Client: My target is an HTH marR-type domain-containing protein from Alphaproteobacteria: MEIVALWQKHAALQYSFASYAARRMKLGLTEIACLEQIQVRGPLTPKEIGQHLNLRSGSVTALIDRLEFKGFVERTRRRDDRRSLRVGLTENAFVAAENDMIPLARTLSQIAGSKSTREREVIETFLSQVNDQLQARCVGKKRSGK

My starting design is a 66-residue minibinder: MRYWRAKAEAFSSPEAREKMLRVVDAHEDRIDEARENPGRPGAPERVERLLREVEMNYPMTVLNHQ

Structure prediction before any mutation:
């Protein structure tokens, strides 16, 4: 049963690391979480940002304003739909991520690369199942019946 | 940006492909916006920065999905 204990320690350490990295970037925790969502998924609409961070639209607008003012994100509109707004990472975000975030990502990639194909498949399945459970609980999964 | 679109479409991972296509699409739009405002003093530097951002996104996408 070491897997459950290790996963719980991992979750606590992920929170600590995010707090550490955010302070070094002079960001709040929600701001660093936003940058991570955009890094993982690519440019996002404000609606998508709100969905992933569980924030209402007024809070999302303020969050994007702060990140854009600090130089970490930039708003653009799609050429073929001027009402569609995307928020993407700037060069400054990547430069700042080299202090803490990117070195960790490189190390994790090296650790994953040291595993066999079968070992990676098992790990991927476990993490996907855990992610699915977390996602369902964070969005208030609807019970059967209304 | 045709080069980067082809690189994005070559990912076998659907998630990597979708992410990188979002990046390419957004950067084409930002480059078009910069070109539509040529009177701004930093327009050539802005285009260069936007291209560097695509170049920075690609290896991170490879790293995350390899």
């Amino acid at each position: 049963m070491e897997i459950v204990a290790l996963w719980q320690k991992h979750a606590a350490l992920q929170y600590s690391f995010a707090s550490y990295a955010a302070r070094r970037m002079k960001l709040g925790l929600t701001e660093i979480a936003c940058l991570e969502q955009i890094q993982v998924r690519g440019p996002l609409t404000p609606k998508e940002i709100g969905q992933h961070l569980n924030l209402r639209s007024g809070s999302v607008t303020a969050l994007i304003d702060r990140l854009e003012f600090k130089g970490f994100v930039e708003r653009t509109r799609r050429r073929d739909d001027r009402r569609s707004l995307r928020v993407g990472l700037t060069e400054n975000a990547f430069v700042a991520a080299e202090n803490d975030m990117i070195p960790l990502a490189r190390t994790l990639s090296q650790i994953a690369g040291s595993k066999s194909t079968r070992e990676r498949e098992v790990i991927e399945t476990f993490l996907s199942q855990v992610n699915d459970q977390l996602q369902a609980r964070c969005v208030g999964k609807k019970r059967s019946g209304k | 940006m045709r080069y980067w679109r082809a690189k994005a479409e070559a990912f076998s991972s659907p998630e990597a492909r979708e992410k990188m296509l979002r990046v390419v699409d957004a950067h084409e739009d930002r480059i078009d916006e910069a070109r539509e405002n040529p009177g701004r003093p930093g327009a050539p530097e802005r285009v260069e920065r936007l291209l560097r951002e695509v170049e920075m996104n690609y290896p991170m996408t490879v790293l995350n999905h390899q």

How does it sit?

Consultant: The structures and binding effects here, however plausible, are computed rather than measured. The binder leans on two helices. In helix 2, Lys19, Arg22, Val23 and Ala26 lie along the target's loop around Pro43, while Arg30 reaches the target's strand at Glu74. In helix 3, Arg52, Glu53 and Met56 gather around target Glu91, and Met60 and Leu63 meet the target helix running through Ile102 and Ser109.

Client: Binder Arg22 pairs with target Glu48 and hydrogen-bonds to the target backbone at Pro43. Binder Asp29 and Glu53 bond to that backbone at Arg79 and Glu91. True or false: a candidate with R22P, D29F and E53D outperforms the start.

Consultant: False, it is predicted to do far worse, with no reliable placement. Proline probably disrupts helix 2, though any of the substitutions could contribute. The start remains the parent, the best design so far.

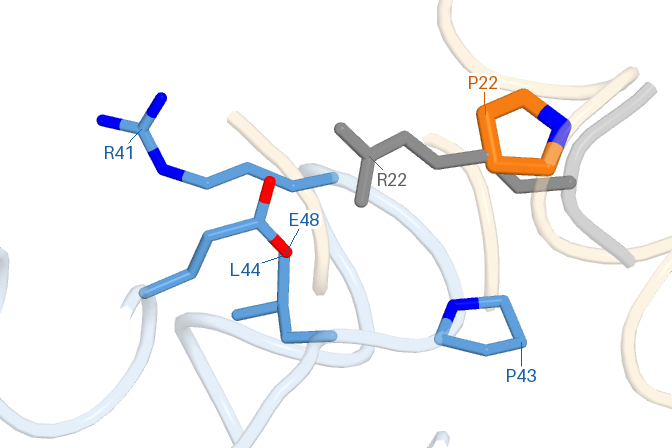
R22P on the parent's pose near target Pro43 and Glu48, with the old side chain gray, the new one orange and target residues blue. In every panel, a dashed line is a polar contact in that particular model; a bond that most other predictions lack is treated as absent in the text.

Client: Suppose I introduce R30Y and R52H, replacing arginines that form salt bridges with target Glu74 and Glu91. What happens to binding?

Consultant: Predicted binding drops sharply, and no trustworthy complex emerges. Giving up a charge pair on each helix may be too costly.

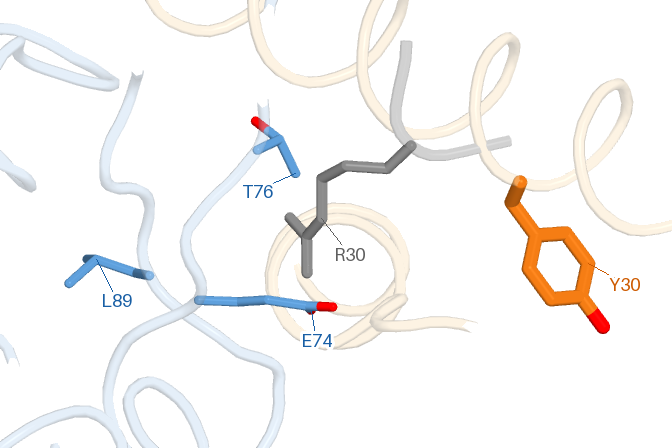
R30Y on the parent's pose, near target Glu74 and Thr76.

Client: Binder Lys19 bonds to target Gln39's backbone, while binder Val23 and Asn57 rest on target Pro43 and Phe94. Do K19L, V23D and N57W make it less sticky?

Consultant: Yes, much less by prediction, and its position becomes uncertain. One plausible cost is pressing a charged aspartate against a nonpolar proline ring.

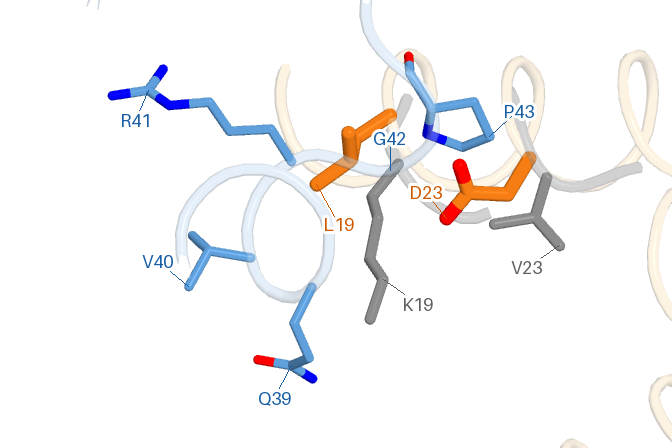
K19L and V23D on the parent's pose, beside target Gln39 through Pro43.

Client: Binder Arg52 and Glu53 hold target Glu91 by its side chain and backbone, respectively. True or false: R52M with E53D beats the parent.

Consultant: False, it is expected to fall far behind, without a dependable pose. Methionine cannot form the salt bridge, and aspartate may be too short to reach the backbone.

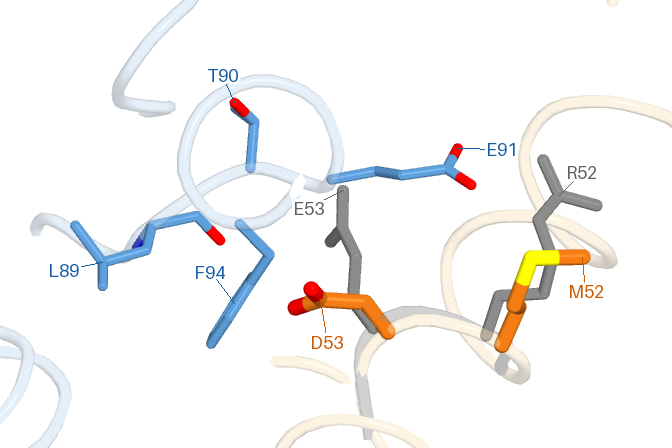
R52M and E53D on the parent's pose, near target Thr90 and Glu91.

Client: What happens with R52K, E53D and M56K? All three original residues touch target Glu91, and the methionine also meets target Phe94.

Consultant: Computed binding decreases greatly, and the docking is unresolved. Keeping a positive charge at binder position 52 is not enough here, perhaps because the other substitutions sacrifice reach and nonpolar packing.

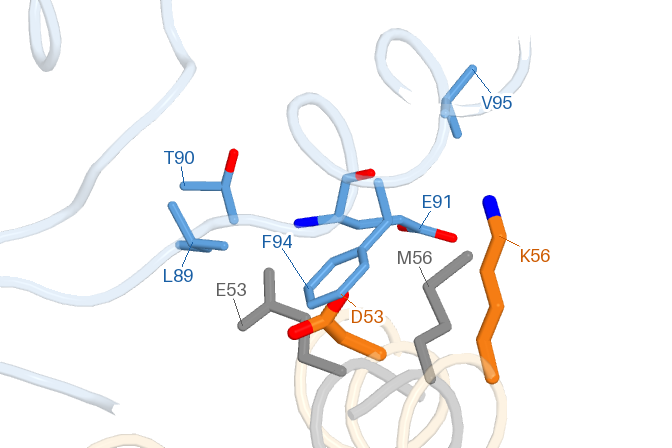
E53D and M56K on the parent's pose, near target Glu91 and Phe94.

Client: Is it less sticky with E53L and M56R, where the parent covers target Thr90, Glu91 and Phe94?

Consultant: Yes, far less in the prediction. The binder shifts, and its Leu53 lies against target Glu91 and Phe94 without the backbone bond. Its Arg56 approaches target Arg106, a likely repulsion. Salt bridges to target Glu74 and Glu91 disappear, apparently outweighing a new one from binder Glu28 to target Arg78.

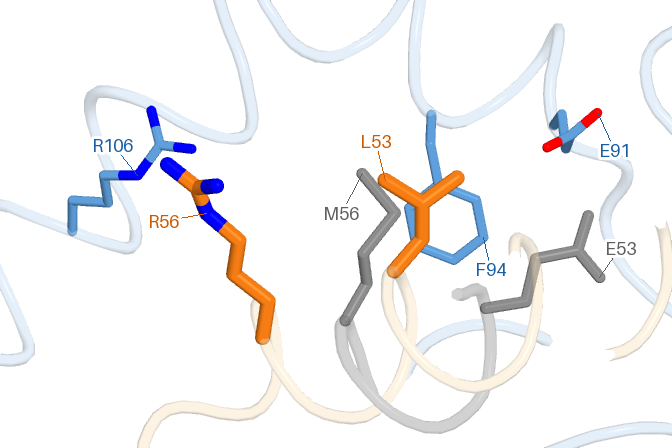
E53L and M56R near target Glu91, Phe94 and Arg106, with the parent laid onto the new pose.

Client: Take E53L and M56R again, adding R30E, which replaces a partner of target Glu74 and Thr76. True or false: this outperforms the parent.

Consultant: False, it is predicted to underperform, though less severely. The pose shifts, binder Leu53 again meets target Glu91 and Phe94, and binder Glu30 and Arg56 have no lasting contacts. Escaping the like charge of target Arg106 may soften the loss.

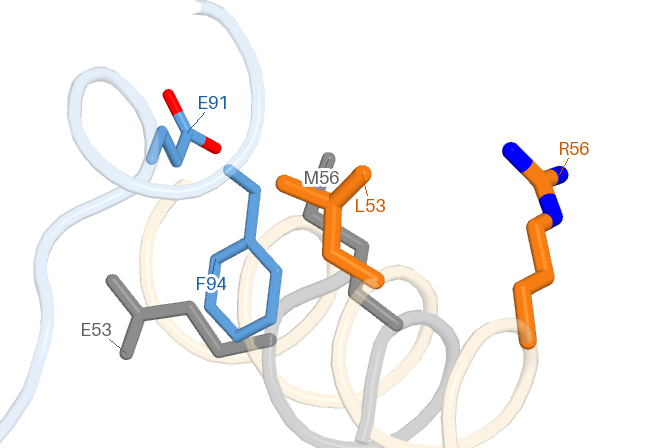
E53L and M56R near target Glu91 and Phe94, with the parent laid onto the new pose.

Client: Binder Tyr3 and His65 have no regular partners, and binder Asn64 only grazes target Gln39. What happens if I introduce Y3K, N64L and H65Y?

Consultant: Predicted binding increases, and this candidate becomes the parent. Binder Leu64 settles against target Gln39, and binder Tyr65 hydrogen-bonds to target Val40's backbone. The new lysine stays out of contact, so the end of helix 3 is the likelier source of the gain.

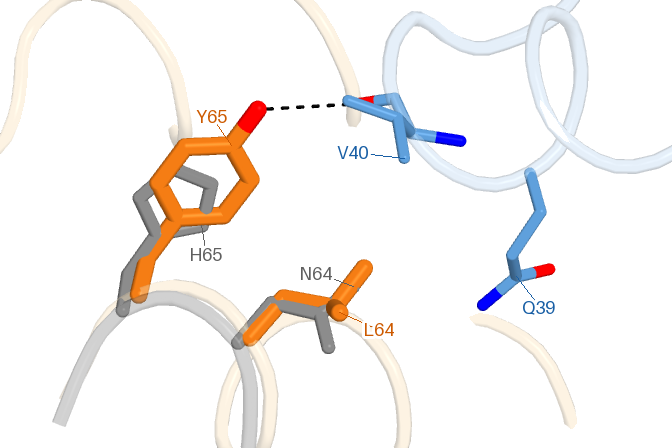
N64L and H65Y beside target Gln39 and Val40.

Client: Binder Lys19 sits against target Gln39, Arg41 and Gly42. Target Arg79 is brushed by binder Glu33 and paired with binder Glu36. Do K19W, E33D and E36K reduce stickiness?

Consultant: Yes, the modelled loss is large, with no convincing arrangement. Tryptophan may crowd the loop, and the charge reversal could repel target Arg79.

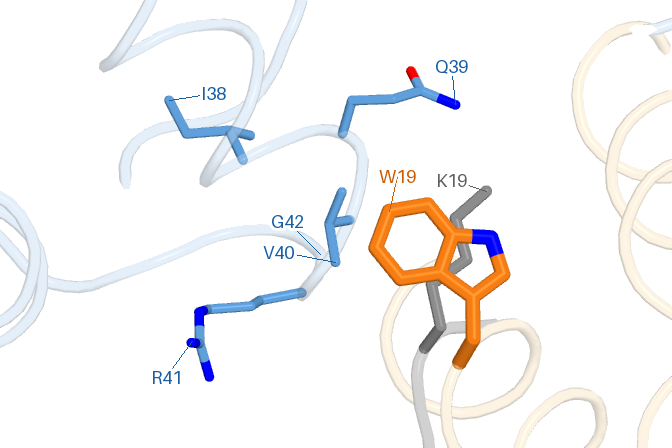
K19W beside target Gln39, Arg41 and Gly42.

Client: True or false: R22Q with L63A beats the parent. The arginine holds target Pro43 and Glu48, and the leucine meets target Ala105, Arg106 and Ser109.

Consultant: False, it is predicted to be far weaker. Binder Gln22 trades both partners for a hydrogen bond to target Arg86, and binder Ala63 offers only a backbone bond to target Ser109. Both ends of the interface probably loosen.

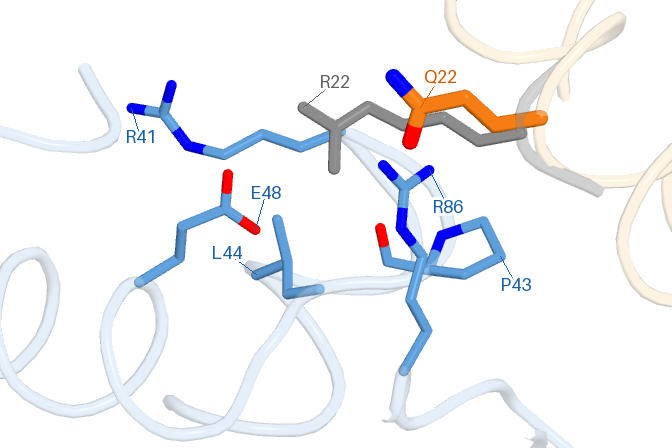
R22Q among target Pro43, Glu48 and Arg86.

Client: Binder Arg49 pairs with target Glu74, and binder Glu53 sits near that same acid while bonding to target Glu91's backbone. What do R49Y and E53R do?

Consultant: Expected binding falls steeply. The contacts look attractive: binder Tyr49 hydrogen-bonds to target Glu74, while binder Arg53 forms a salt bridge with it and bonds to target Leu89's backbone. Losing the backbone bond to target Glu91 and some helix 3 packing may cost more.

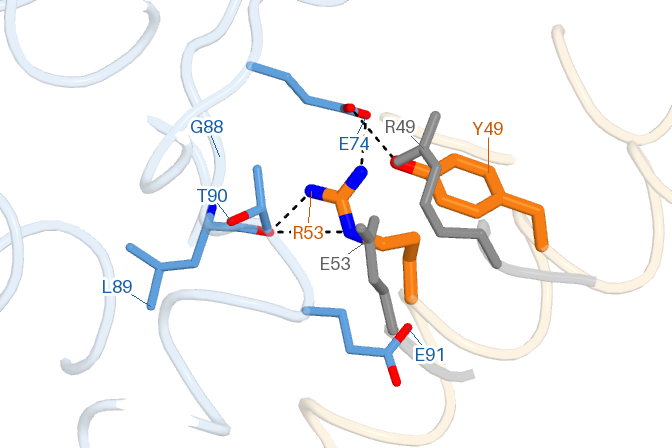
R49Y and E53R near target Glu74, Leu89 and Glu91.

Client: Is it less sticky with R22Y and E53T, replacing the residues that bond to the target backbone at Pro43 and Glu91?

Consultant: Yes, much less, as computed. Binder Tyr22 touches target Pro43, Arg78 and Arg86, hydrogen-bonding to the last, while binder Thr53 reaches only target Thr90. That seems poor compensation for both backbone bonds and the bridge to target Glu48.

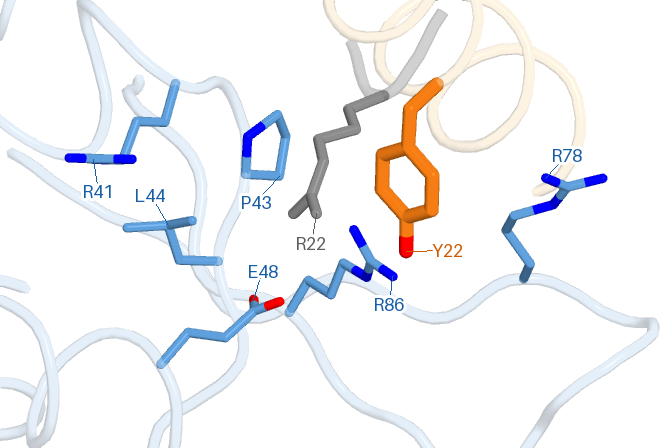
R22Y among target Pro43, Glu48, Arg78 and Arg86.

Client: Binder Val23 rests on target Pro43, and binder Arg52 pairs with target Glu91. True or false: V23I with R52M outperforms the parent.

Consultant: False, the prediction is far worse and gives no secure placement. The missing charge is a suspect, although isoleucine could also crowd the loop.

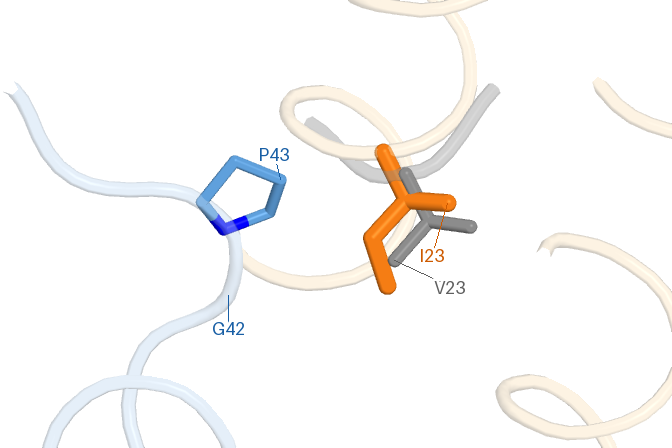
V23I beside target Gly42 and Pro43.

Client: Say I introduce D29E, E33R and Q66K. The aspartate bonds to target Arg79's backbone, the glutamate skims that residue, and the glutamine bonds to target Ser109. What happens?

Consultant: Modelled binding decreases. Binder Glu29 gains a salt bridge to target Arg79, but binder Arg33 brings a like charge alongside while bonding to target Arg77's backbone. Binder Lys66 loses contact. The repulsion and lost bonds may outweigh the gains.

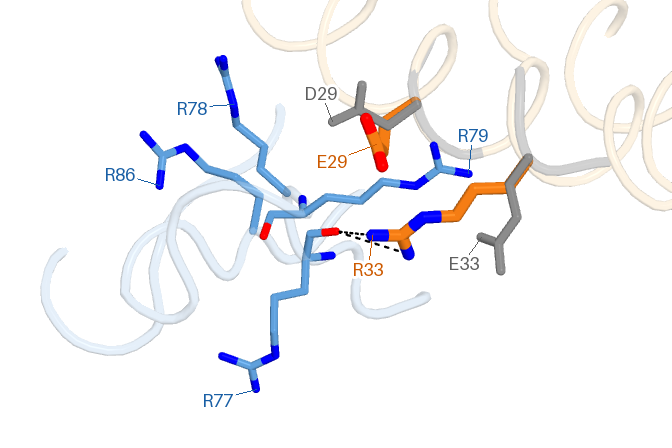
D29E and E33R near target Arg77, Arg78 and Arg79.

Client: Binder Asp25 hardly reaches target Arg86, and binder Asn57 lies on target Phe94. Do D25T and N57D make it less sticky?

Consultant: No, it is predicted to be about equally sticky, so the parent stays. Binder Thr25 has no steady partner, and binder Asp57 still meets target Phe94, probably because aspartate and asparagine are so similar in shape.

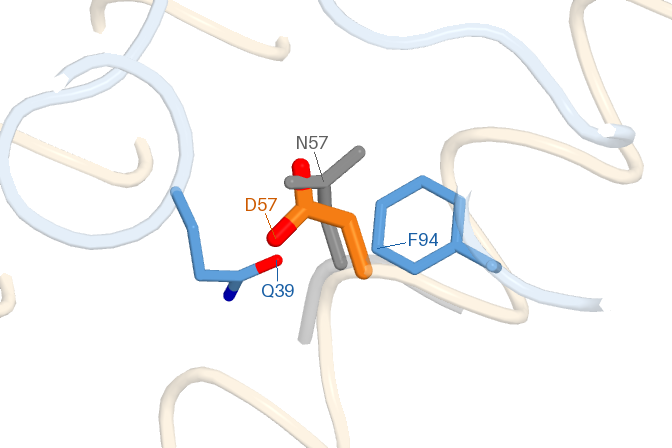
N57D near target Gln39 and Phe94.

Client: True or false: R22I, E33R and Q66Y beat the parent. The old residues respectively hold target Pro43 and Glu48, graze target Arg79, and bond to target Ser109.

Consultant: False, computed binding is far poorer, and the binder's position is unclear. Isoleucine's side chain can make neither of the arginine's polar links, which plausibly contributes.

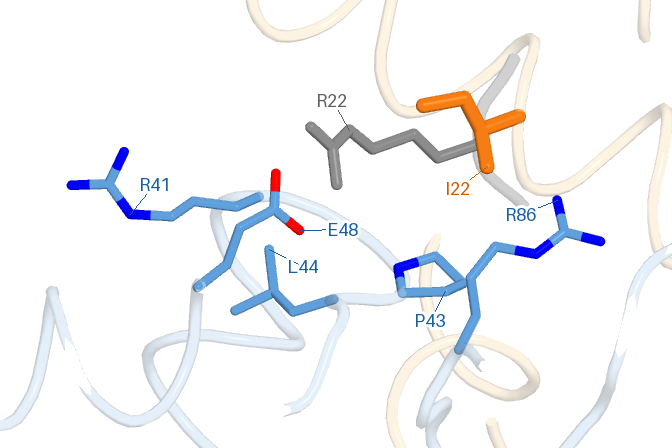
R22I on the parent's pose, near target Pro43 and Glu48.

Client: Binder Ala26 touches target Pro43, and binder Pro59 has no consistent contact. What happens with A26F and P59L?

Consultant: Predicted binding increases, giving a new parent. Binder Phe26 spreads across target Pro43, Thr76, Arg86, Val87 and Gly88, apparently filling space that alanine leaves empty. Binder Leu59 makes no steady contact, but replacing proline may stabilize helix 3, so either substitution could matter. The gain comes despite binder Tyr65 losing its hydrogen bond.

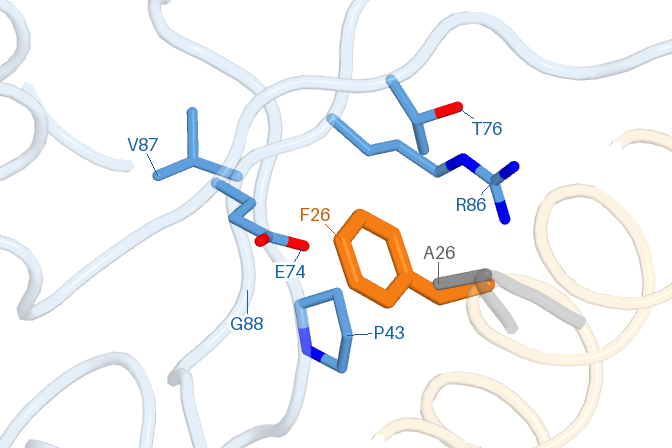
A26F among target Pro43, Thr76, Arg86, Val87 and Gly88.

Client: Binder Arg30 now engages target Glu74, Thr76 and the backbone of Arg75, while binder Glu33 is free. Is the candidate with R30E and E33G less sticky?

Consultant: No, the prediction is roughly a tie, and the parent is kept. Binder Glu30 hydrogen-bonds to target Thr76, perhaps offsetting its like charge beside target Glu74, and binder Gly33 stays free. The contacts don't fully explain why the reversal costs so little.

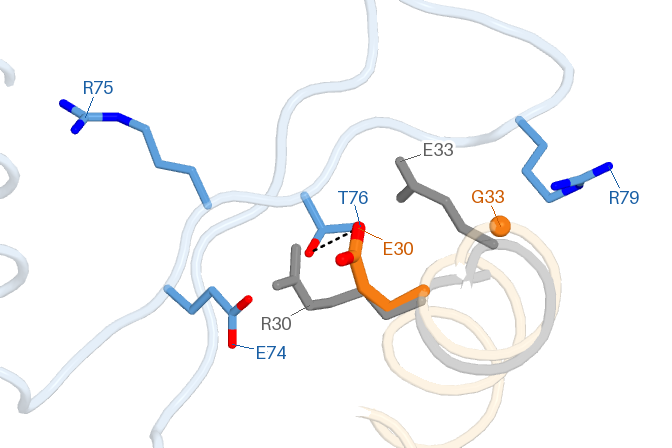
R30E and E33G near target Glu74, Thr76 and Arg79.

Client: True or false: R30K with L63M outperforms the parent. The arginine has those same partners, and the leucine lies against target Ala105, Arg106 and Ser109.

Consultant: True, it is predicted to bind better, and both substitutions carry forward. Binder Lys30 keeps the salt bridge and backbone bond. Binder Met63 still rests on target Ala105 and Arg106, with its backbone bonded to target Ser109. Links to target Arg79 are lost, so the contacts offer no clear reason for the gain.

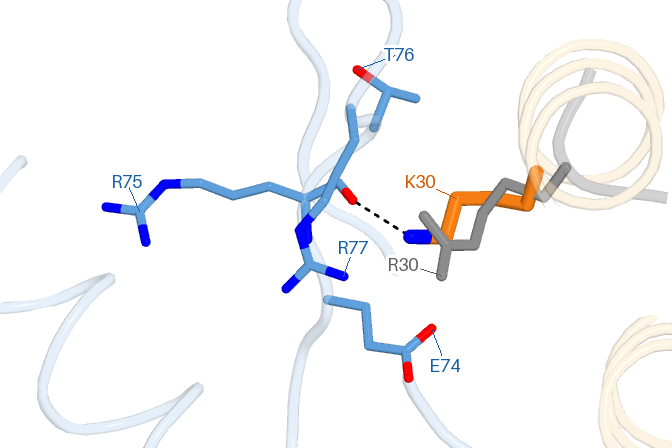
R30K beside target Glu74, Arg75 and Thr76.

Client: Which design is best overall?

Consultant: That last candidate, which is predicted to bind far better than the start and has a confidently modelled interface. It carries Y3K, A26F, R30K, P59L, L63M, N64L and H65Y: MRKWRAKAEAFSSPEAREKMLRVVDFHEDKIDEARENPGRPGAPERVERLLREVEMNYLMTVMLYQ

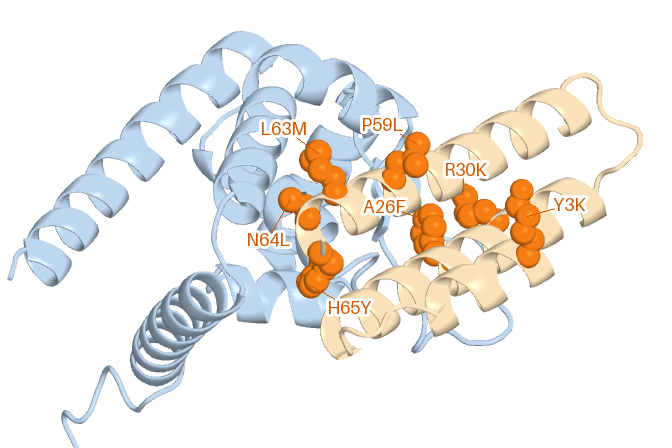
The whole final complex, with the target pale blue, the binder pale orange and side chains that differ from the start as orange spheres.

Client: So what does this target want from a binder?

Consultant: On binder helix 2, the predictions favor long, positive hydrogen-bond donors at 19 and 22. Lysine reaches target Gln39, and arginine links target Glu48 with the backbone of Pro43. Beside them, they favor a compact valine at 23 and an aromatic ring at 26, covering the target's loop and neighboring strands. Position 30 looks more forgiving: lysine features in the best design, yet a candidate with glutamate ties its parent.

On binder helix 3, they favor arginines at 49 and 52 for target Glu74 and Glu91, and a glutamate at 53 long enough to reach the target backbone. Methionines at 56, 60 and 63 supply flexible nonpolar packing toward target Phe94, Ile102 and Ala105, while 57 appears to accept asparagine or aspartate. Binder Leu59, Leu64 and Tyr65 arrive in improved candidates but are not among the final interface's main contacts.

Client: And what should I avoid?

Consultant: Every candidate replacing binder Lys19, Arg22, Val23, Arg49, Arg52, Glu53, Met56 or Gln66 is predicted to lose ground, though each carries several substitutions, so individual blame is uncertain. Be wary of proline within a contact helix, or of charge at the nonpolar positions 23 and 56. Above all, the predictions favor adding packing where there is room while keeping the hydrogen bonds to the target backbone at Gln39, Pro43 and Glu91.